Tuning a nanobody against a Nocardioides ANTAR domain protein

The target is an ANTAR domain-containing protein from Nocardioides.

Target sequence: MLAEAFAHAARRLTEMSSLEETLTEIVRSARLSVPGADHVGVTASHRDGRFETLAATSDRVHEFDALQYALGEGPCVHAIEAHTIVHVPDVRREKRWPAYTAEARRRGLRAQIGVRLYDDRHGSGGLNIYSEQEDGLDASSAQAADLFAAHAALAMGKARAIDQLQEGLRSRQRIGVAVGILMQRYSMPEESAFAFLVRASSHGNVKLRDVASEVVREFEQGLDGTGSV

Starting nanobody, numbered sequentially along the chain: QVQLQESGGGLVQSGGSLRLSCAASRNISGFDILGWYRQAPGNQRELVASILDGRIINYVDSVKGRFTISRDIAENTVYLQMNSLNPEDTAVYYCKGAEITGNIVTSYWGKGTQVTVSS

In silico complex, binder last:
């Protein structure tokens, strides 16, 4: 049963085509594959110091995630920092994070597992598994979570890379549109229009894609004016 | 652009008291969590005391009964009263406010104030 559920989850993760689909499937499959998992989430720690819940199987994930990040302590925070799996089999006996565990217990938490999924140039992310059942997450749950996280990390890495490439392609499309607008507006060749954007980016200390977006936005606003007659 | 500014640190003899203040540039009732943290040389920053939702107060075990966190909404200030200080309390103390907005948590930190307890 556990091996079959894991194999099914791994196959589904390799079939996902978008970051959003991959995140949704990660939390869904983890909840089904890890014995005793009641609620599962994926969290990002951004380089600017913000924490964000990227996917959640329930609103309970948001409650427990937010508590850890706002307090600055807890299994998720520690798993990301220590590059390891963190297992809290019983929140009543957990001494490492007294502010978090006291409040989380009051809200019904009984056990938790945190596992890091990735750590790269843009930030870190982790898998959080919550149980409201006494003894809900035992050693076999931690082993299943660790094994699942290894496969989820690979799928997440692929999905993040594809997402970043697609955003880069979208940015290049906007730049090309802006070049075309400038070519028509000022009767200039493509190279000159592109050089104009580059100089505007450099002088304004603004990314080229943002300058291009402004050119496109300004053009589109002009269409509204011509359409008002 | 939330700014937090700590004050009240300094040198004190063992057994003495200090009161730390943290002035905020905005209404502190808007923070879901207000807290004091400390970092001794060579150690990770640790939570000392916190106020959750303006009501729920927690302390790390090593300061229970000696430290008191409080706030004054009218003055936009968070306090840490530190009594019966010992050399192990020596650290830089930081004030923090955190906002929870949907699925995002944003934290704001002060610059810190040094507390040194001599034996």

All structures and outcomes described here are computed predictions, not laboratory measurements.

The first candidate carries T101R, in the nanobody's CDR3 loop, and the modelled interaction gets stronger. Neither the old threonine nor the new arginine makes steady contact with the target, so the contacts do not explain the gain. Arginine adds a positive charge, and the target has acidic residues around the site, including Glu52 and Glu73. A longer-range attraction is therefore conceivable, though it is only a guess. This candidate becomes the running best.

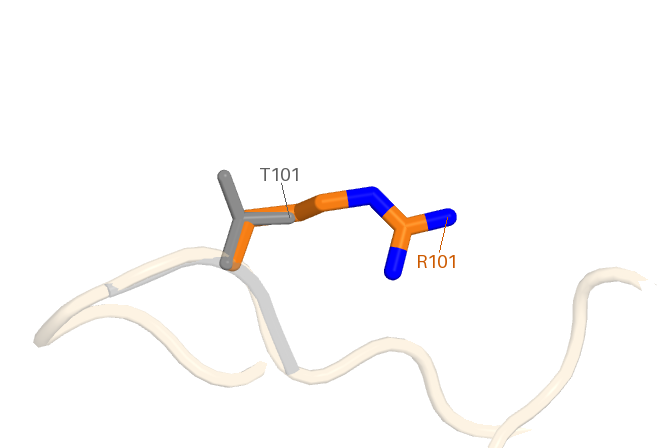
T101R has no target residue near enough to draw; in the close-ups, the old side chain is gray, the new one orange and the target's residues blue. Dashes in these pictures mark polar contacts in a single prediction; the text follows the consensus of the predictions, so the two can differ.

Next comes N58F in CDR2, which leaves the modelled interaction about where it was. The nanobody's Asn58 rests against the target's Ala99, and the phenylalanine keeps that contact while also reaching Pro98. An aromatic ring is a reasonable partner for alanine and proline, but touching more of this patch brings no clear benefit. The running best keeps its asparagine.

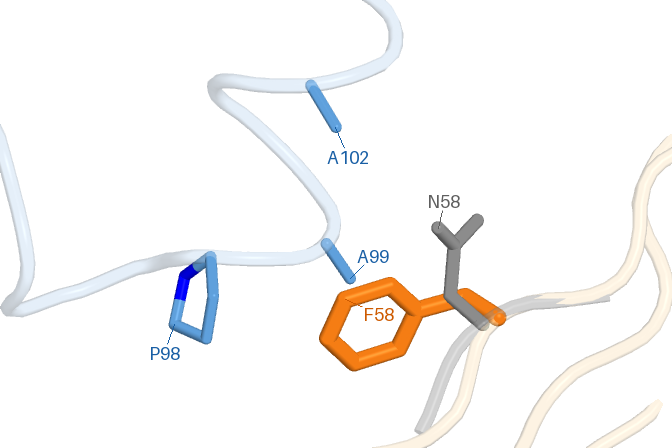
N58F is shown with the target's Pro98, Ala99 and Ala102.

With N103H, in CDR3, the modelled interaction gets weaker. The nanobody's Asn103 holds the target's Thr53, a strand residue, in two ways: the backbones hydrogen-bond to each other, and the asparagine side chain also bonds to the threonine's backbone. Histidine keeps the backbone pairing but gives up the side-chain bond, instead lying against the target's helical His62 and hydrogen-bonding to it. The trade appears to be a poor one, and the substitution is dropped.

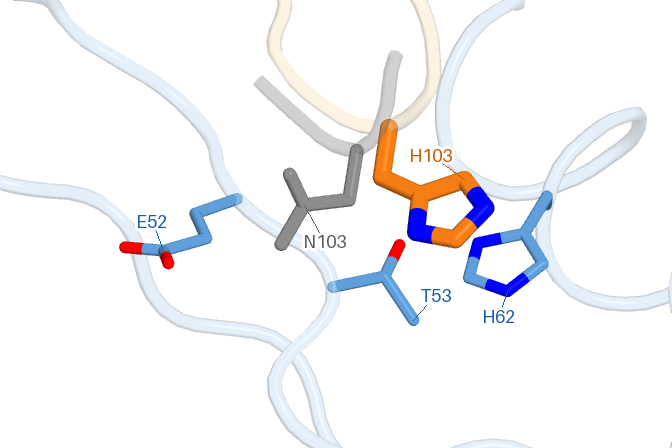
N103H is shown with the target's Glu52, Thr53 and His62.

Threonine at the same position, N103T, makes the modelled interaction much weaker. Again the backbone pairing with the target's Thr53 survives and the side-chain bond goes. The new residue leans on the target's His62, this time without a hydrogen bond to it. Threonine branches close to the backbone, which may be awkward at this point in the loop, but the contacts alone do not account for so large a loss. Asn103 stays in the running best.

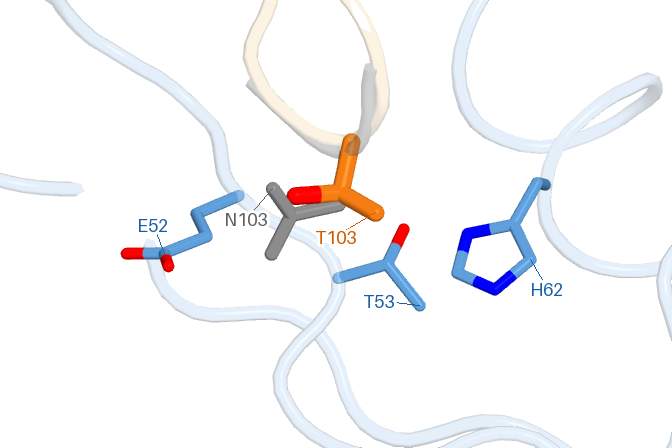
N103T is shown beside the target's Glu52, Thr53 and His62.

The candidate with D53N, in CDR2, shows a far weaker modelled interaction. The nanobody's Asp53 only grazes the target's Arg107, yet with asparagine in its place no reliable binding pose emerges. The two side chains have nearly the same shape, and the main difference is the aspartate's negative charge. That charge may matter next to the positive arginine, or the aspartate may help to shape CDR2. So faint a contact cannot settle the question, and the aspartate is retained.

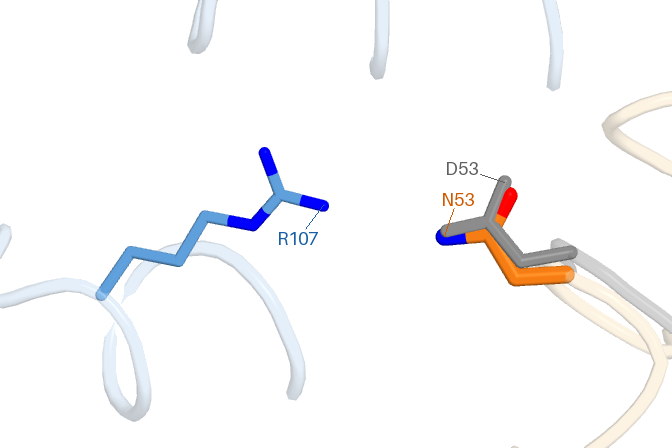
D53N is shown with the target's Arg107.

Back in CDR3, V105D weakens the modelled interaction sharply. The nanobody's Val105 pairs its backbone with the target's Phe51 on the strand, while its side chain nestles against Ala66, Tyr69 and Ala70 on the helix. It thus links both parts of the site. With aspartate there, the complex has no dependable predicted arrangement. A likely reading is that this spot is fitted to valine's compact, nonpolar shape, and a charged group that prefers water is a poor replacement. The candidate is set aside.

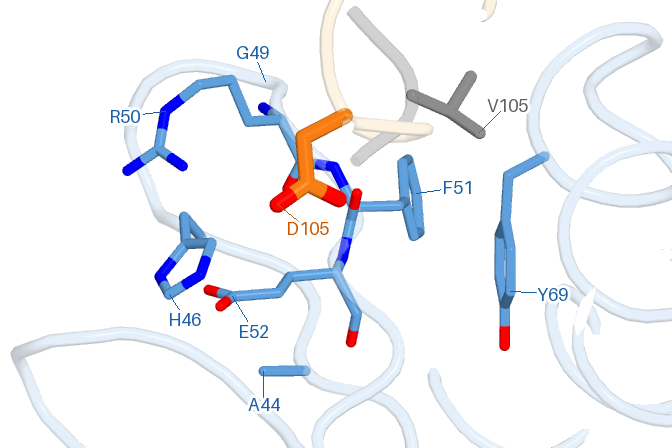
The V105D variant is laid onto the earlier design's pose, among target residues including Phe51, Glu52 and Tyr69.

D32N makes an aspartate-to-asparagine swap in CDR1, and the modelled interaction strengthens. Position 32 of the nanobody has no lasting contact with the target before or after, so the contacts offer no explanation. Removing a negative charge might ease the approach to the target's acidic residues, or it might alter how the loop settles. Since the same swap was so costly at nanobody position 53, any benefit seems to depend on location. D32N joins T101R in the running best.

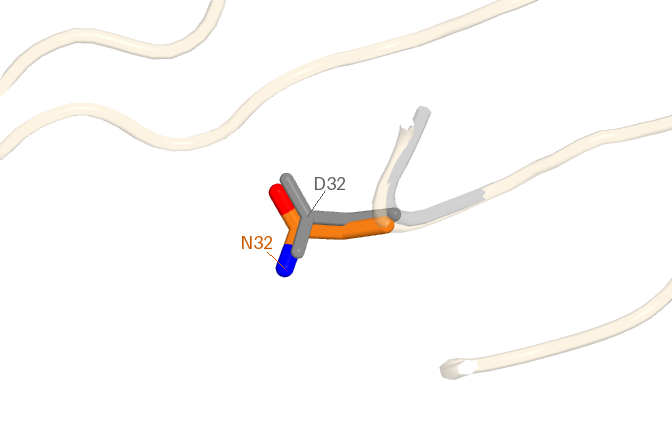
D32N is shown with no target residue close enough to be drawn.

A much weaker modelled interaction follows from A98M, in CDR3. The nanobody's Ala98 sits against the target's Ala70, and when two alanines meet, their backbones must be close together. With methionine, no convincing pose is found. The longer side chain probably has nowhere to go and would hold the loop off the helix, even though it is just as suited to a nonpolar setting. The running best keeps Ala98.

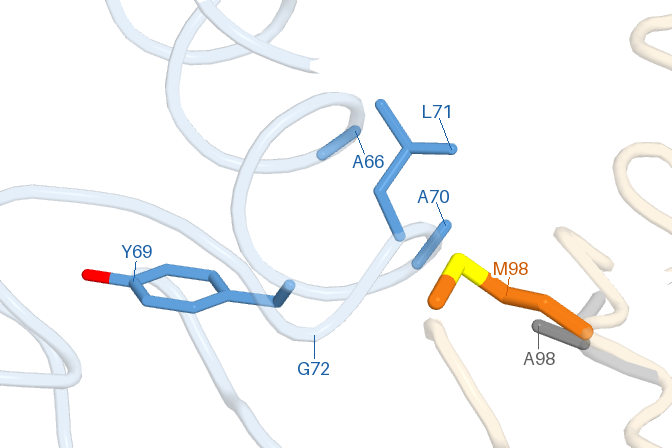
The A98M variant is laid onto the earlier design's pose, with the target's Ala66, Tyr69, Ala70, Leu71 and Gly72.

N103R returns to CDR3 position 103, and the modelled interaction is essentially unchanged. Arginine preserves the backbone pairing with the target's Thr53, loses the asparagine's side-chain bond and lies along the target's Glu52. Elsewhere, the nanobody's Leu47 comes into contact with the target's Glu73. A long, positive side chain suits a glutamate neighbour, and the new contacts may offset the lost bond. That bond is evidently replaceable, but with no clear gain the running best stays as it is.

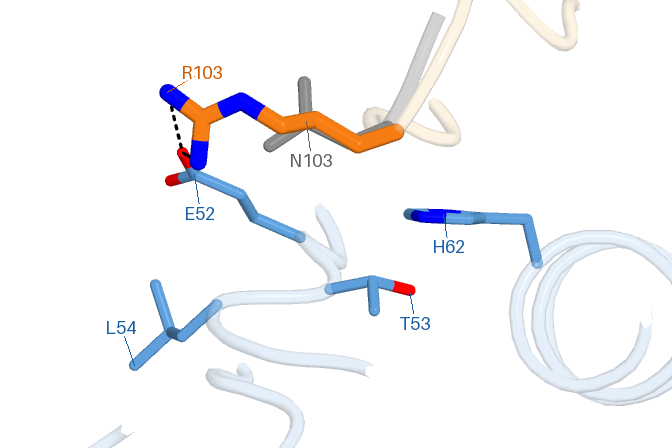
N103R is shown with the target's Glu52, Thr53, Leu54 and His62.

One residue along, I104T leaves the modelled interaction far weaker. The nanobody's Ile104 lies against the target's Arg50 and Glu52, whose side chains project from the same face of the strand. Threonine still reaches Arg50 but loses Glu52. Although both target residues are charged at their tips, they have hydrocarbon stems that a nonpolar group can rest on. Isoleucine plausibly spans those stems in a way the shorter, more polar threonine cannot. Ile104 is kept.

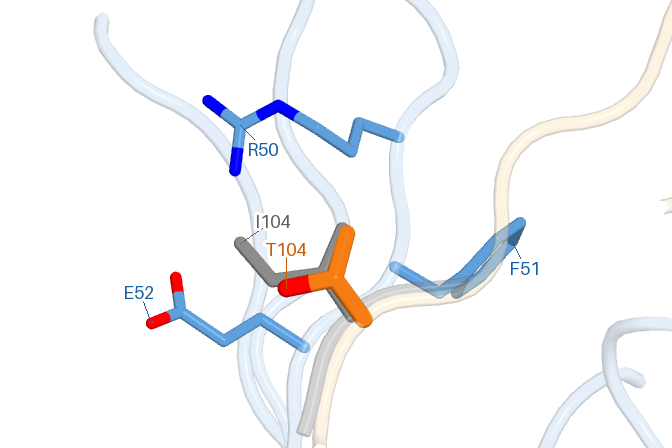
I104T is shown with the target's Arg50, Phe51 and Glu52.

When the substitution is N103Y, the modelled interaction weakens. Tyrosine settles against the target's His62 and Glu63, and the hydrogen bonds to Thr53 disappear. The effect spreads along CDR3: the nanobody's Ile104 leaves the target's Arg50 and Glu52, and Val105 loses its backbone bond to the target's Phe51. Framework residue Tyr37 gains some packing against the target's Leu71, apparently too little to compensate. The bulky ring seems to draw the loop away from the strand. Like histidine and threonine, it contacts His62 and fares worse than asparagine, so it is not carried forward.

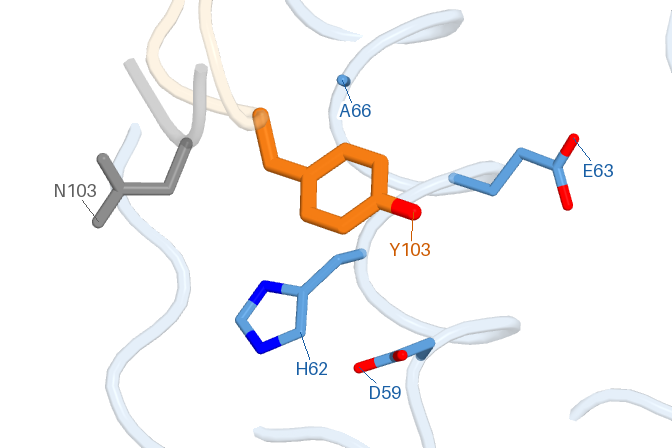
N103Y is shown with the old binder laid onto the new pose, near the target's Asp59, His62, Glu63 and Ala66.

V105I adds a single carbon to the CDR3 valine, and the modelled interaction becomes much weaker. Where valine bonded to the backbone of the target's Phe51 and fitted against Ala66, Tyr69 and Ala70, isoleucine yields no trustworthy pose. It is nonpolar and branches at the same point as valine, so neither charge nor a missing branch can be blamed. The simplest inference is that there is no room to spare. Val105 remains.

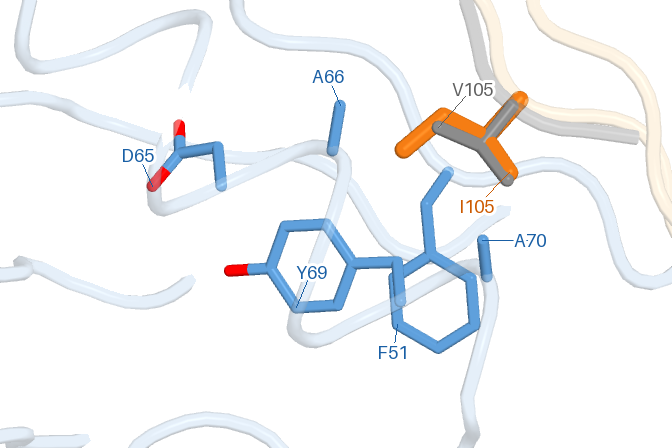
The V105I variant is laid onto the earlier design's pose, with the target's Phe51, Asp65, Ala66, Tyr69 and Ala70.

In CDR1, I33L gives a stronger modelled interaction. Both the old isoleucine and the new leucine press against the target's Ala70 and Leu71 at the end of the helix. The partners are the same, so the contacts do not reveal the cause. Leucine has the same size as isoleucine but branches farther from the backbone, which may let it sit more comfortably on this nonpolar patch. I33L enters the running best alongside T101R and D32N.

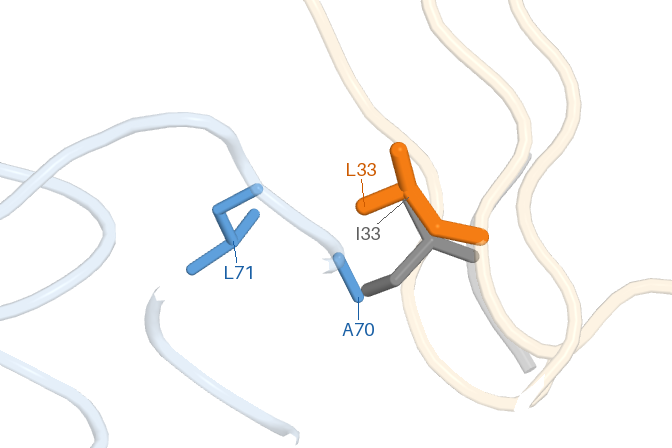
I33L is shown with the target's Ala70 and Leu71.

Placing leucine in CDR3 with V105L makes the modelled interaction far weaker. No reliable pose takes the place of the one in which valine met the target's Phe51, Ala66, Tyr69 and Ala70. Aspartate, isoleucine and leucine have now all had this effect at position 105, which suggests that the space demands both valine's size and its nonpolar character. The running best is unchanged.

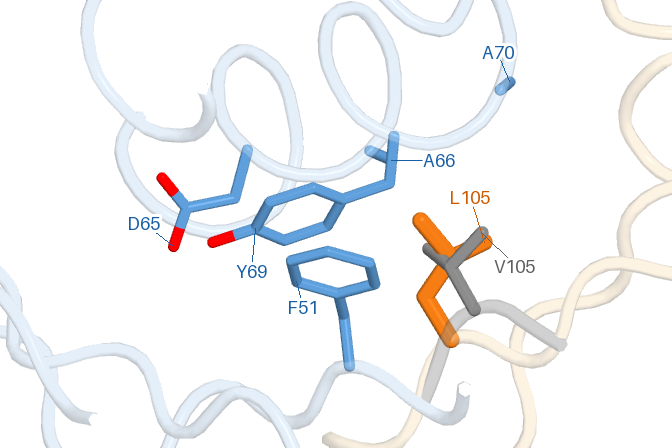
V105L is shown with the target's Phe51, Asp65, Ala66, Tyr69 and Ala70.

The best design overall is T101R+D32N+I33L. Its modelled interaction is much stronger than that of the starting nanobody, and its interface is predicted with confidence.

Final sequence: QVQLQESGGGLVQSGGSLRLSCAASRNISGFNLLGWYRQAPGNQRELVASILDGRIINYVDSVKGRFTISRDIAENTVYLQMNSLNPEDTAVYYCKGAEIRGNIVTSYWGKGTQVTVSS

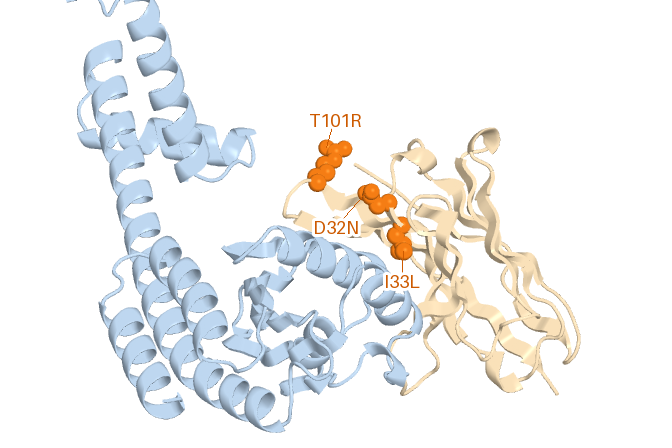
The whole final complex is shown with the target in pale blue, the binder in pale orange and the side chains that differ from the start as orange spheres.

The predictions favor a binder whose CDR3 runs along the target's strand from Arg50 to Thr53 while fitting closely against the neighbouring helix. Nanobody positions 103 and 105 supply the backbone pairing with that strand. Position 105 favors valine, position 104 a nonpolar side chain long enough to cover the target's Arg50 and Glu52, and position 103 asparagine, with arginine about as good. The nanobody's Thr106 adds a contact with the target's Arg50.

On the target's helix, the favored arrangement has the nanobody's small Ala98 against Ala70, its Leu33 against Ala70 and Leu71, and its Ile100 against Ala66. The nanobody's Tyr37 and Lys96, neither of which was varied, hydrogen-bond to the backbone at the end of that helix. In CDR2, aspartate is preferred at position 53, while position 58 accepts asparagine or phenylalanine. The binder's Arg101 and Asn32 also help without steady target contact, for reasons that remain uncertain.

The changes to avoid, according to the predictions, are extra bulk at nanobody position 98 or 105, a negative charge at 105, a short polar residue at 104, loss of the charge at 53, and side chains at 103 that give up the bond to the target's Thr53 in exchange for contact with its His62.